The target is a cupin domain.

Target sequence: MTPMDPVTRELLLTAPVEPLTVDRIEVRRITMAPGTAPGAHTHNGPVVGTVLEGSVLVQVGDEEPRILRAGDPFYEPADVPVPHFDALEDGVVFLACFPLPPGQDAELTMLP

Starting minibinder sequence: DKELEKIFNQVISEWTKRGVKFTDSHKTRIYLLAKVYYKDGKSFDETVDSLDGYVKALIKNGLLEYNGANQ

The two are predicted to dock like this:
């Protein structure tokens, strides 16, 4: 029997990121009302986050869509289309973390 | 997948009969949701129930055109 460790660690995702000089990380709590579907978009830098409450339909690039719930992390690479980040029937509250280079603000660009 | 198509068509048909007008974007999201719910192990009926909940939430929040008896 392996001894029980009082601290357990689970790797939830590994995000490949091009090397980036970062002088700050912004953390935002974002709330989307039930059914909010903002449309396809890109970010000007990597975004990592986790769902706190509710659920969201997410599709990054051409990957298979997923439903994320509380405790589920996500990664949106810089300049990759996100066709779906759609709040479901309970809405969604999530944290989004933006590592930012000197002089750059986090920007979201809507796609047509 | 024949079961996924049946789920999708049932939800769209029933709500259209009730006066909902779905856009193509709505149908795309509903189909993707059905696909994920069903692949994640929900039964046919459980998937339909989840999609009905989603449609109701869209109506409640003014995100769907609905010609039914709502006042």
């Amino acid at each position: 029997m392996t001894p029980m460790d009082p601290v357990t660690r689970e790797l939830l995702l590994t995000a490949p990121v091009e090397p980036l000089t970062v002088d700050r990380i912004e953390v935002r709590r974002i709330t989307m009302a039930p059914g909010t579907a903002p449309g396809a978009h890109t970010h000007n830098g990597p975004v990592v986050g986790t769902v706190l409450e509710g659920s969201v339909l997410v599709q990054v690039g051409d990957e298979e869509p997923r439903i994320l719930r509380a405790g589920d992390p996500f990664y949106e690479p810089a300049d990759v289309p996100v066709p779906h980040f759609d709040a479901l029937e309970d809405g969604v509250v999530f944290l989004a973390c933006f590592p930012l280079p000197p002089g750059q603000d986090a920007e979201l660009t809507m796609l047509p | 997948d024949k079961e996924l198509e049946k789920i999708f068509n049932q939800v769209i048909s029933e709500w259209t009969k009730r006066g909902v007008k779905f856009t193509d974007s709505h149908k795309t999201r509903i189909y993707l949701l059905a696909k994920v719910y069903y692949k994640d192990g929900k039964s046919f009926d459980e998937t339909v129930d989840s999609l009905d909940g989603y449609v109701k939430a869209l109506i409640k929040n003014g995100l769907l055109e609905y010609n039914g008896a709502n006042q």

All structures and binding outcomes described here are computed predictions, and none has been measured in the laboratory.

The first mutant carries V36L, in helix 2 of the binder, where Val36 rests against the target's Pro65, Arg66 and Ile67. Compared with the starting design, the change is predicted to be neutral. Leucine meets the same target residues as valine, which suggests that its extra carbon fits but finds nothing more to do. Val36 stays.

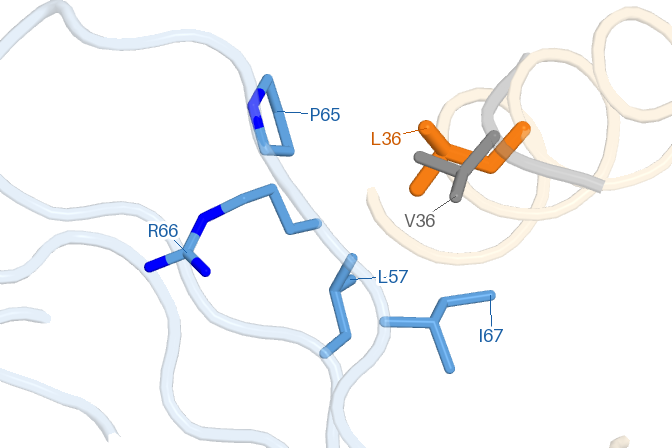
V36L, with the binder's old side chain in gray, its new one in orange, and the target's Leu57, Pro65, Arg66 and Ile67 in blue. The close-ups each come from a single predicted structure, whose polar contacts are dashed; the text goes by what most predictions agree on, which may be fewer bonds.

V36W puts tryptophan in place of the same valine, facing the target's Pro65 to Ile67 stretch. This is expected to reduce affinity sharply. The binder can no longer be placed on the target with confidence, so there are no new contacts to interpret. Since leucine is tolerated, the likely problem is size: a broad, rigid indole ring may not fit where the helix lies against the target. The change is dropped.

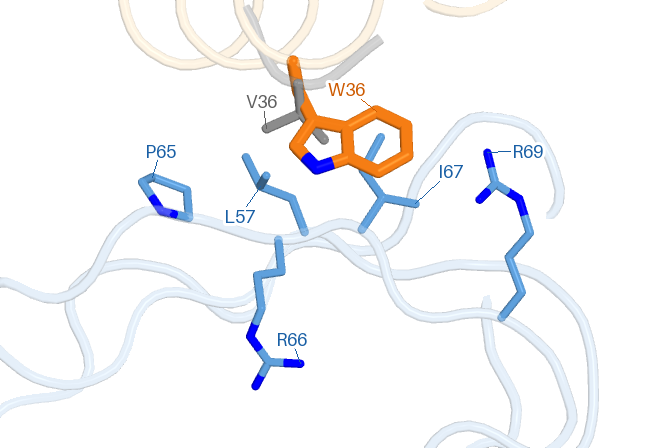
The binder's V36W change, shown with target residues Leu57, Pro65, Arg66, Ile67 and Arg69.

In helix 3 of the binder, S50L replaces a serine that only grazes the target's Glu89. The modelled interaction stays about as strong as before. Leu50 makes no lasting contact with the target, probably because a hydrocarbon side chain has little to offer a nearby carboxylate. The starting design remains the best design so far.

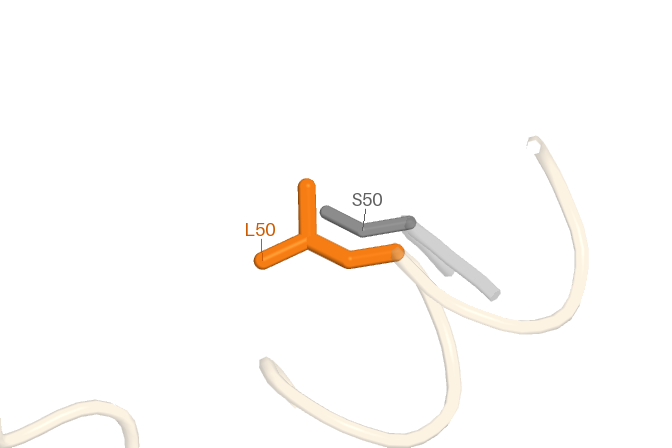
The binder's S50L change, with no target residue near enough to be drawn.

S50K exchanges that serine, at the fringe of the target's Glu89, for lysine. The change is predicted to strengthen binding. Lys50 forms a salt bridge with Glu89, its long, flexible chain carrying a positive charge out to the acid. Leucine adds bulk here to no effect, so charge and reach are the likely explanation. This mutant becomes the best design so far, and Lys50 is carried forward.

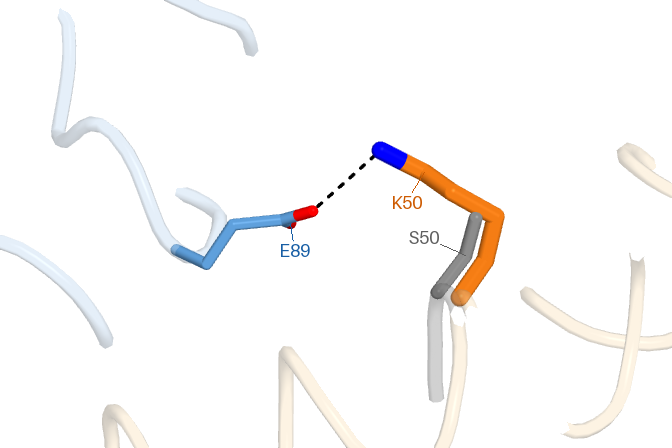
The binder's S50K change, shown with the target's Glu89.

With Lys50 in place, V36L is tried again. In this background the binder's Val36 touches the target's Pro65 and Ile67. Affinity is expected to be essentially unchanged. Leu36 keeps those contacts and adds the target's Arg66, while the salt bridge between the binder's Lys35 and the target's Glu64 is lost. The gain and loss may cancel, or neither may matter much. Valine is retained.

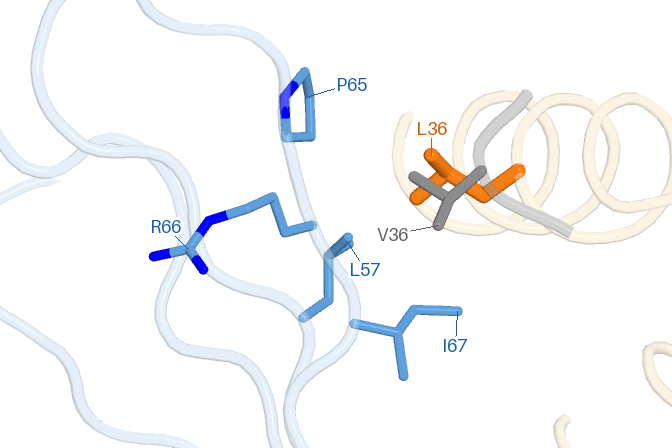
V36L in the binder carrying Lys50, shown with target residues Leu57, Pro65, Arg66 and Ile67.

L32E introduces glutamate into helix 2, where the binder's Leu32 nestles against the target's Leu57, Pro65 and His84. The change is predicted to be strongly deleterious. Glu32 only brushes those residues. The likely cost is twofold: hydrophobic packing is lost, and a carboxylate, which is expensive to strip of water, now faces a largely nonpolar patch. Leu32 is kept.

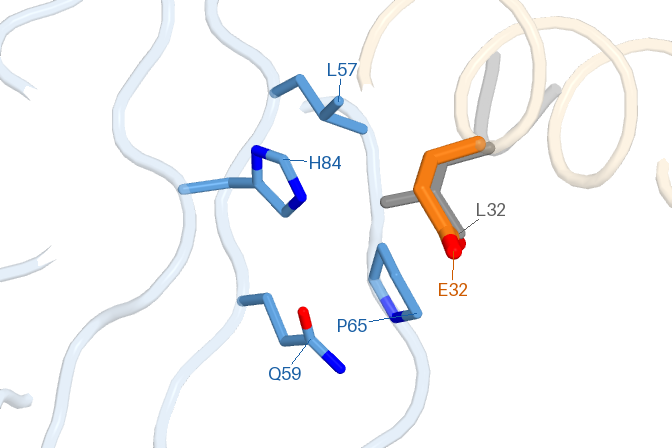
The binder's L32E change, shown with target residues Leu57, Gln59, Pro65 and His84.

The next mutant, N61V, alters a helix 3 asparagine that makes glancing contact with the target's Pro34. The modelled interaction gets weaker. Val61 does settle against Pro34, so the contacts do not explain the result. One possibility is that valine, branched close to the backbone, suits this part of the binder's helix less well than asparagine. An added contact is no guarantee of a better design, and Asn61 stays.

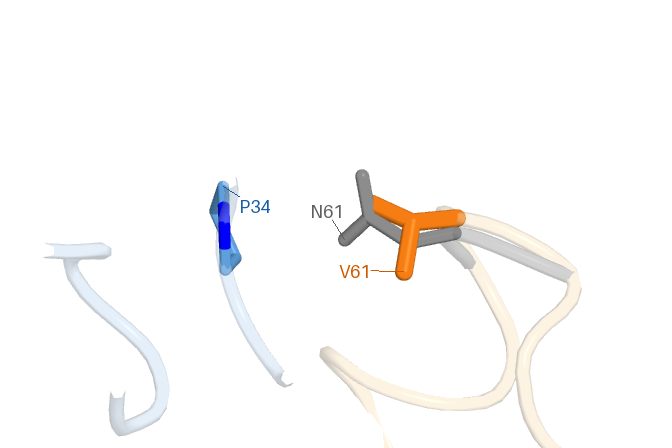
The binder's N61V change, shown with the target's Pro34.

E65Q removes the charge from Glu65, a binder loop residue with no consistent target contact. The change is predicted to be neutral. Gln65 does not engage the target either, so the choice between acid and amide presumably matters little here. The change is not carried forward.

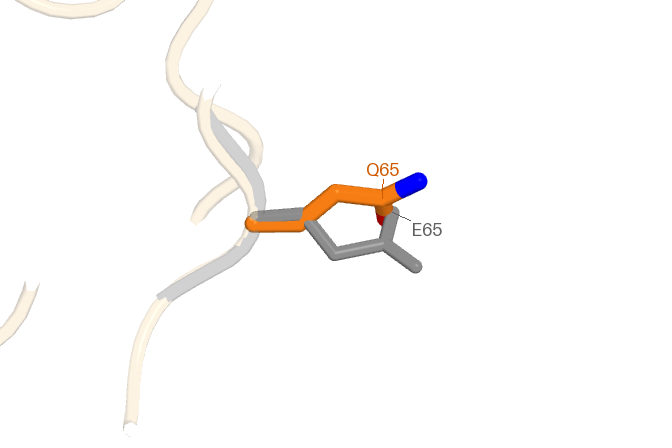
The binder's E65Q change, with no target residue within drawing distance.

Next along the binder's loop, Y66N replaces a tyrosine that also lacks a stable partner on the target. Predicted binding is about the same. Asn66 likewise stays out of the interface, which suggests that the aromatic ring contributes little to it. The best design so far keeps Tyr66.

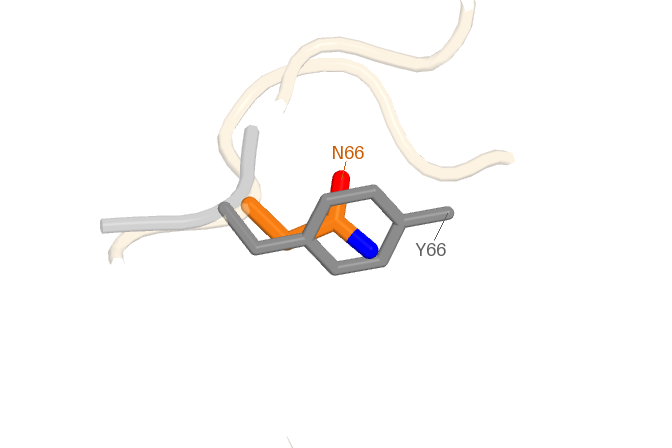
The binder's Y66N change, with no target residue close enough to show.

Y66F keeps the ring of that unengaged tyrosine and removes only its hydroxyl group. This is expected to neither enhance nor reduce affinity. Phe66 finds no lasting target contact. With a small polar side chain and a large nonpolar one both tolerated, the position seems to have little bearing on the interaction, and tyrosine again remains.

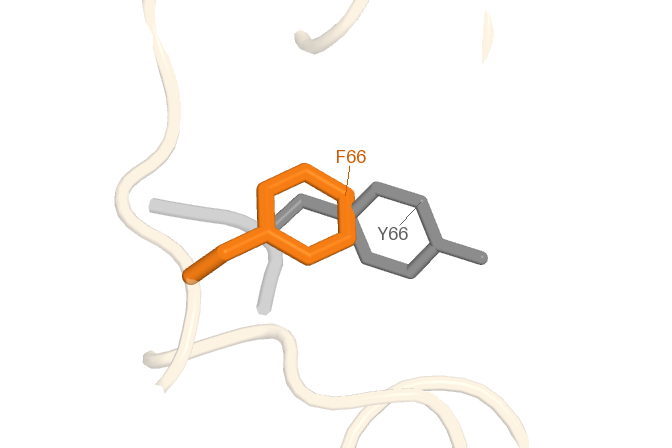
The binder's Y66F change, with no target residue near enough to appear.

Back in helix 2, Y37Q substitutes glutamine for the binder's Tyr37, which leans on the target's Ile67. The modelled interaction holds at about the same strength. Gln37 only skims the target's Ile67 and Arg69. Elsewhere, the binder's Lys39 gains a salt bridge with the target's Glu64, while its Lys50 comes close to the like charge of the target's Arg69. These shifts may offset one another, or the ring may be dispensable because the binder's Leu33 and Val36 also cover Ile67. Tyr37 is retained.

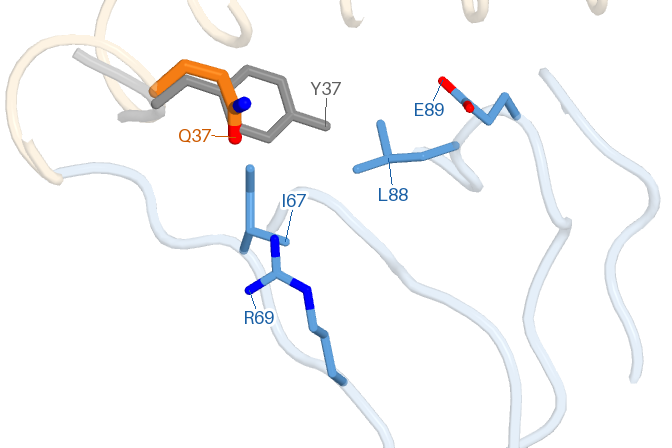
The binder's Y37Q change, shown with target residues Ile67, Arg69, Leu88 and Glu89.

R29K swaps one positive side chain for another in helix 2, where the binder's Arg29 lies against the target's Ala37 and Asp86. The change is predicted to weaken binding greatly. Lys29 forms a salt bridge with Asp86 but does not keep the packing with Ala37, and the binder's Leu33 loses its contact with the target's Ile67. Positive charge alone is apparently not enough. Arginine's length and flat guanidinium group may help seat the whole helix, and Arg29 stays.

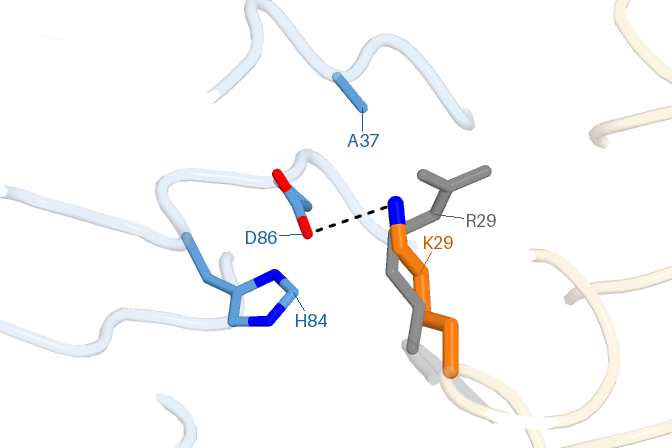
The binder's R29K change, shown with target residues Ala37, His84 and Asp86.

R29M places a long, uncharged side chain where that arginine meets the target's Ala37 and Asp86. The modelled interaction gets much weaker. Met29 contacts the target's Leu57 and Asp86, but again Ala37 is left behind and the binder's Leu33 comes away from the target's Ile67. That lysine and methionine share these losses supports the inference that arginine's particular shape matters. This change is also set aside.

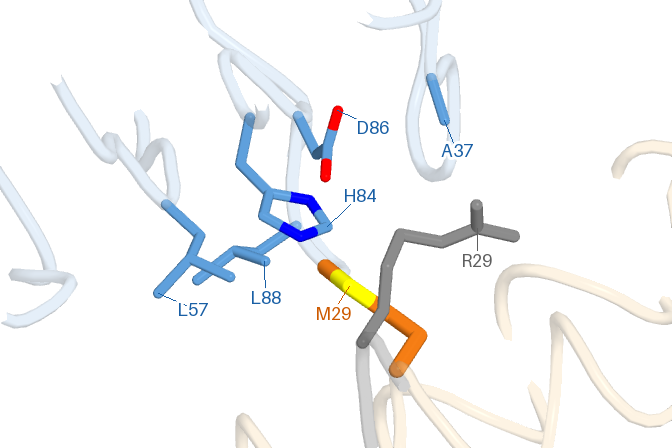
The binder's R29M change, shown with target residues Ala37, Leu57, His84, Asp86 and Leu88.

G53K adds a side chain in helix 3, where the binder's Gly53 scarcely reaches the target's Glu89. The change is predicted to be beneficial. Lys53 lies against Glu89, although the contact is one of packing and no salt bridge appears. The extra contact may help, and so may removing glycine, whose flexibility tends to destabilize helices. The best design so far now carries both Lys50 and Lys53.

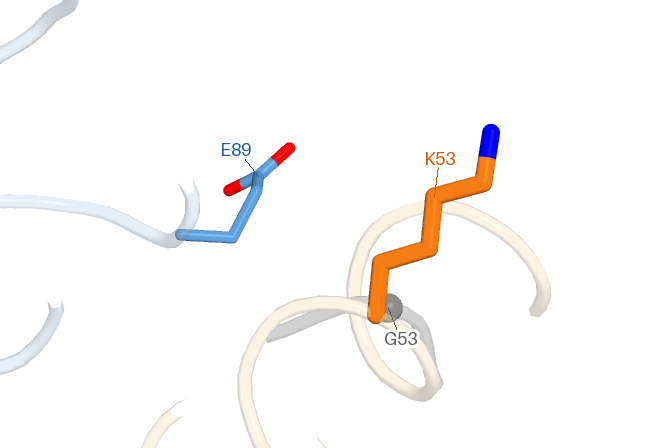
The binder's G53K change, shown with the target's Glu89.

K53N then trades the new lysine, which rests on the target's Glu89, for a shorter, uncharged asparagine. No appreciable change in affinity is expected. Asn53 makes only faint contact with Glu89, much as glycine did, yet the mutant keeps pace with the lysine version. This suggests that the benefit at position 53 comes more from replacing glycine than from lysine's charge or packing. Lys53 is kept.

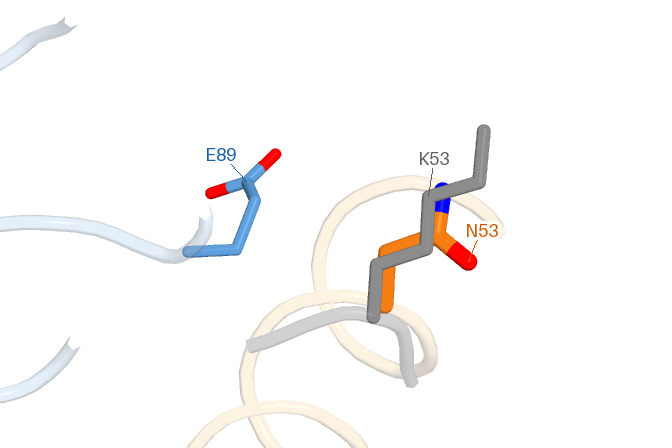
The binder's K53N change, shown with the target's Glu89.

D40E lengthens the binder's Asp40, a helix 2 residue without any persistent target contact, by one methylene group. This is expected to enhance affinity. Glu40 forms a salt bridge with the target's Arg69, and the binder's Val36 regains contact with the target's Arg66. Because the charge is unchanged, reach is the likely reason: glutamate can span a gap that aspartate cannot. The change is adopted.

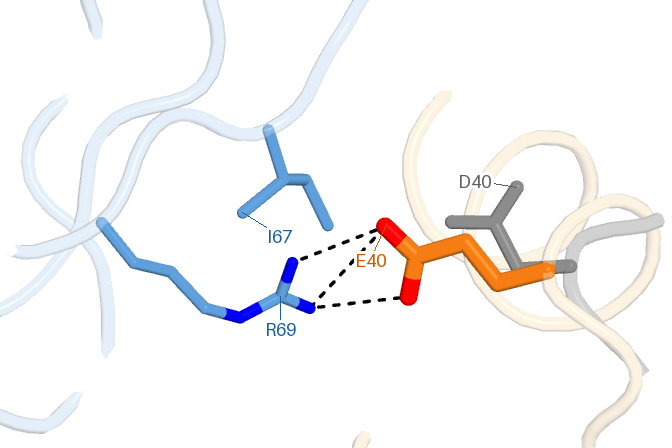
The binder's D40E change, shown with target residues Ile67 and Arg69.

The best design overall combines S50K, G53K and D40E. It is predicted to bind much more strongly than the starting design, and its interface is modelled with confidence.

Final minibinder sequence: DKELEKIFNQVISEWTKRGVKFTDSHKTRIYLLAKVYYKEGKSFDETVDKLDKYVKALIKNGLLEYNGANQ

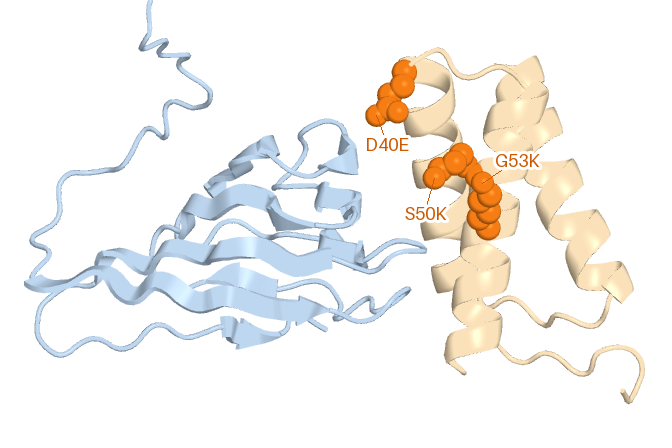
The whole final complex, with the target in pale blue, the binder in pale orange, and the side chains introduced by D40E, S50K and G53K as orange spheres.

For this target, the predictions favor a binder whose helix 2 lays nonpolar side chains across the target's Leu57, Pro65, Ile67, His84 and Leu88. The binder's Leu32, Leu33 and Val36 supply that surface, with leucine an acceptable alternative at position 36 and glutamine tolerated in place of the neighbouring Tyr37. At binder position 29, against the target's Ala37 and Asp86, arginine is strongly preferred to lysine or methionine. The binder's Tyr54 and Ala57 extend the interface to the target's Leu88 and Glu89, and its Leu58 and Leu63 cover the target's Gly35, though these positions, like Leu33, are not varied here.

Around that core, the predictions favor complementary charges on side chains long enough to reach their partners: lysine at binder position 50 for the target's Glu89, and glutamate at position 40 for the target's Arg69. The binder's Lys35 also pairs with the target's Glu64. At binder position 53, lysine is preferred to glycine, and asparagine serves about as well, while loop positions 65 and 66 are indifferent to the changes tried. The things to avoid in the binder are an acid at position 32, a ring as bulky as tryptophan's at 36, valine at 61, and the assumption that another long or positive side chain can stand in for Arg29.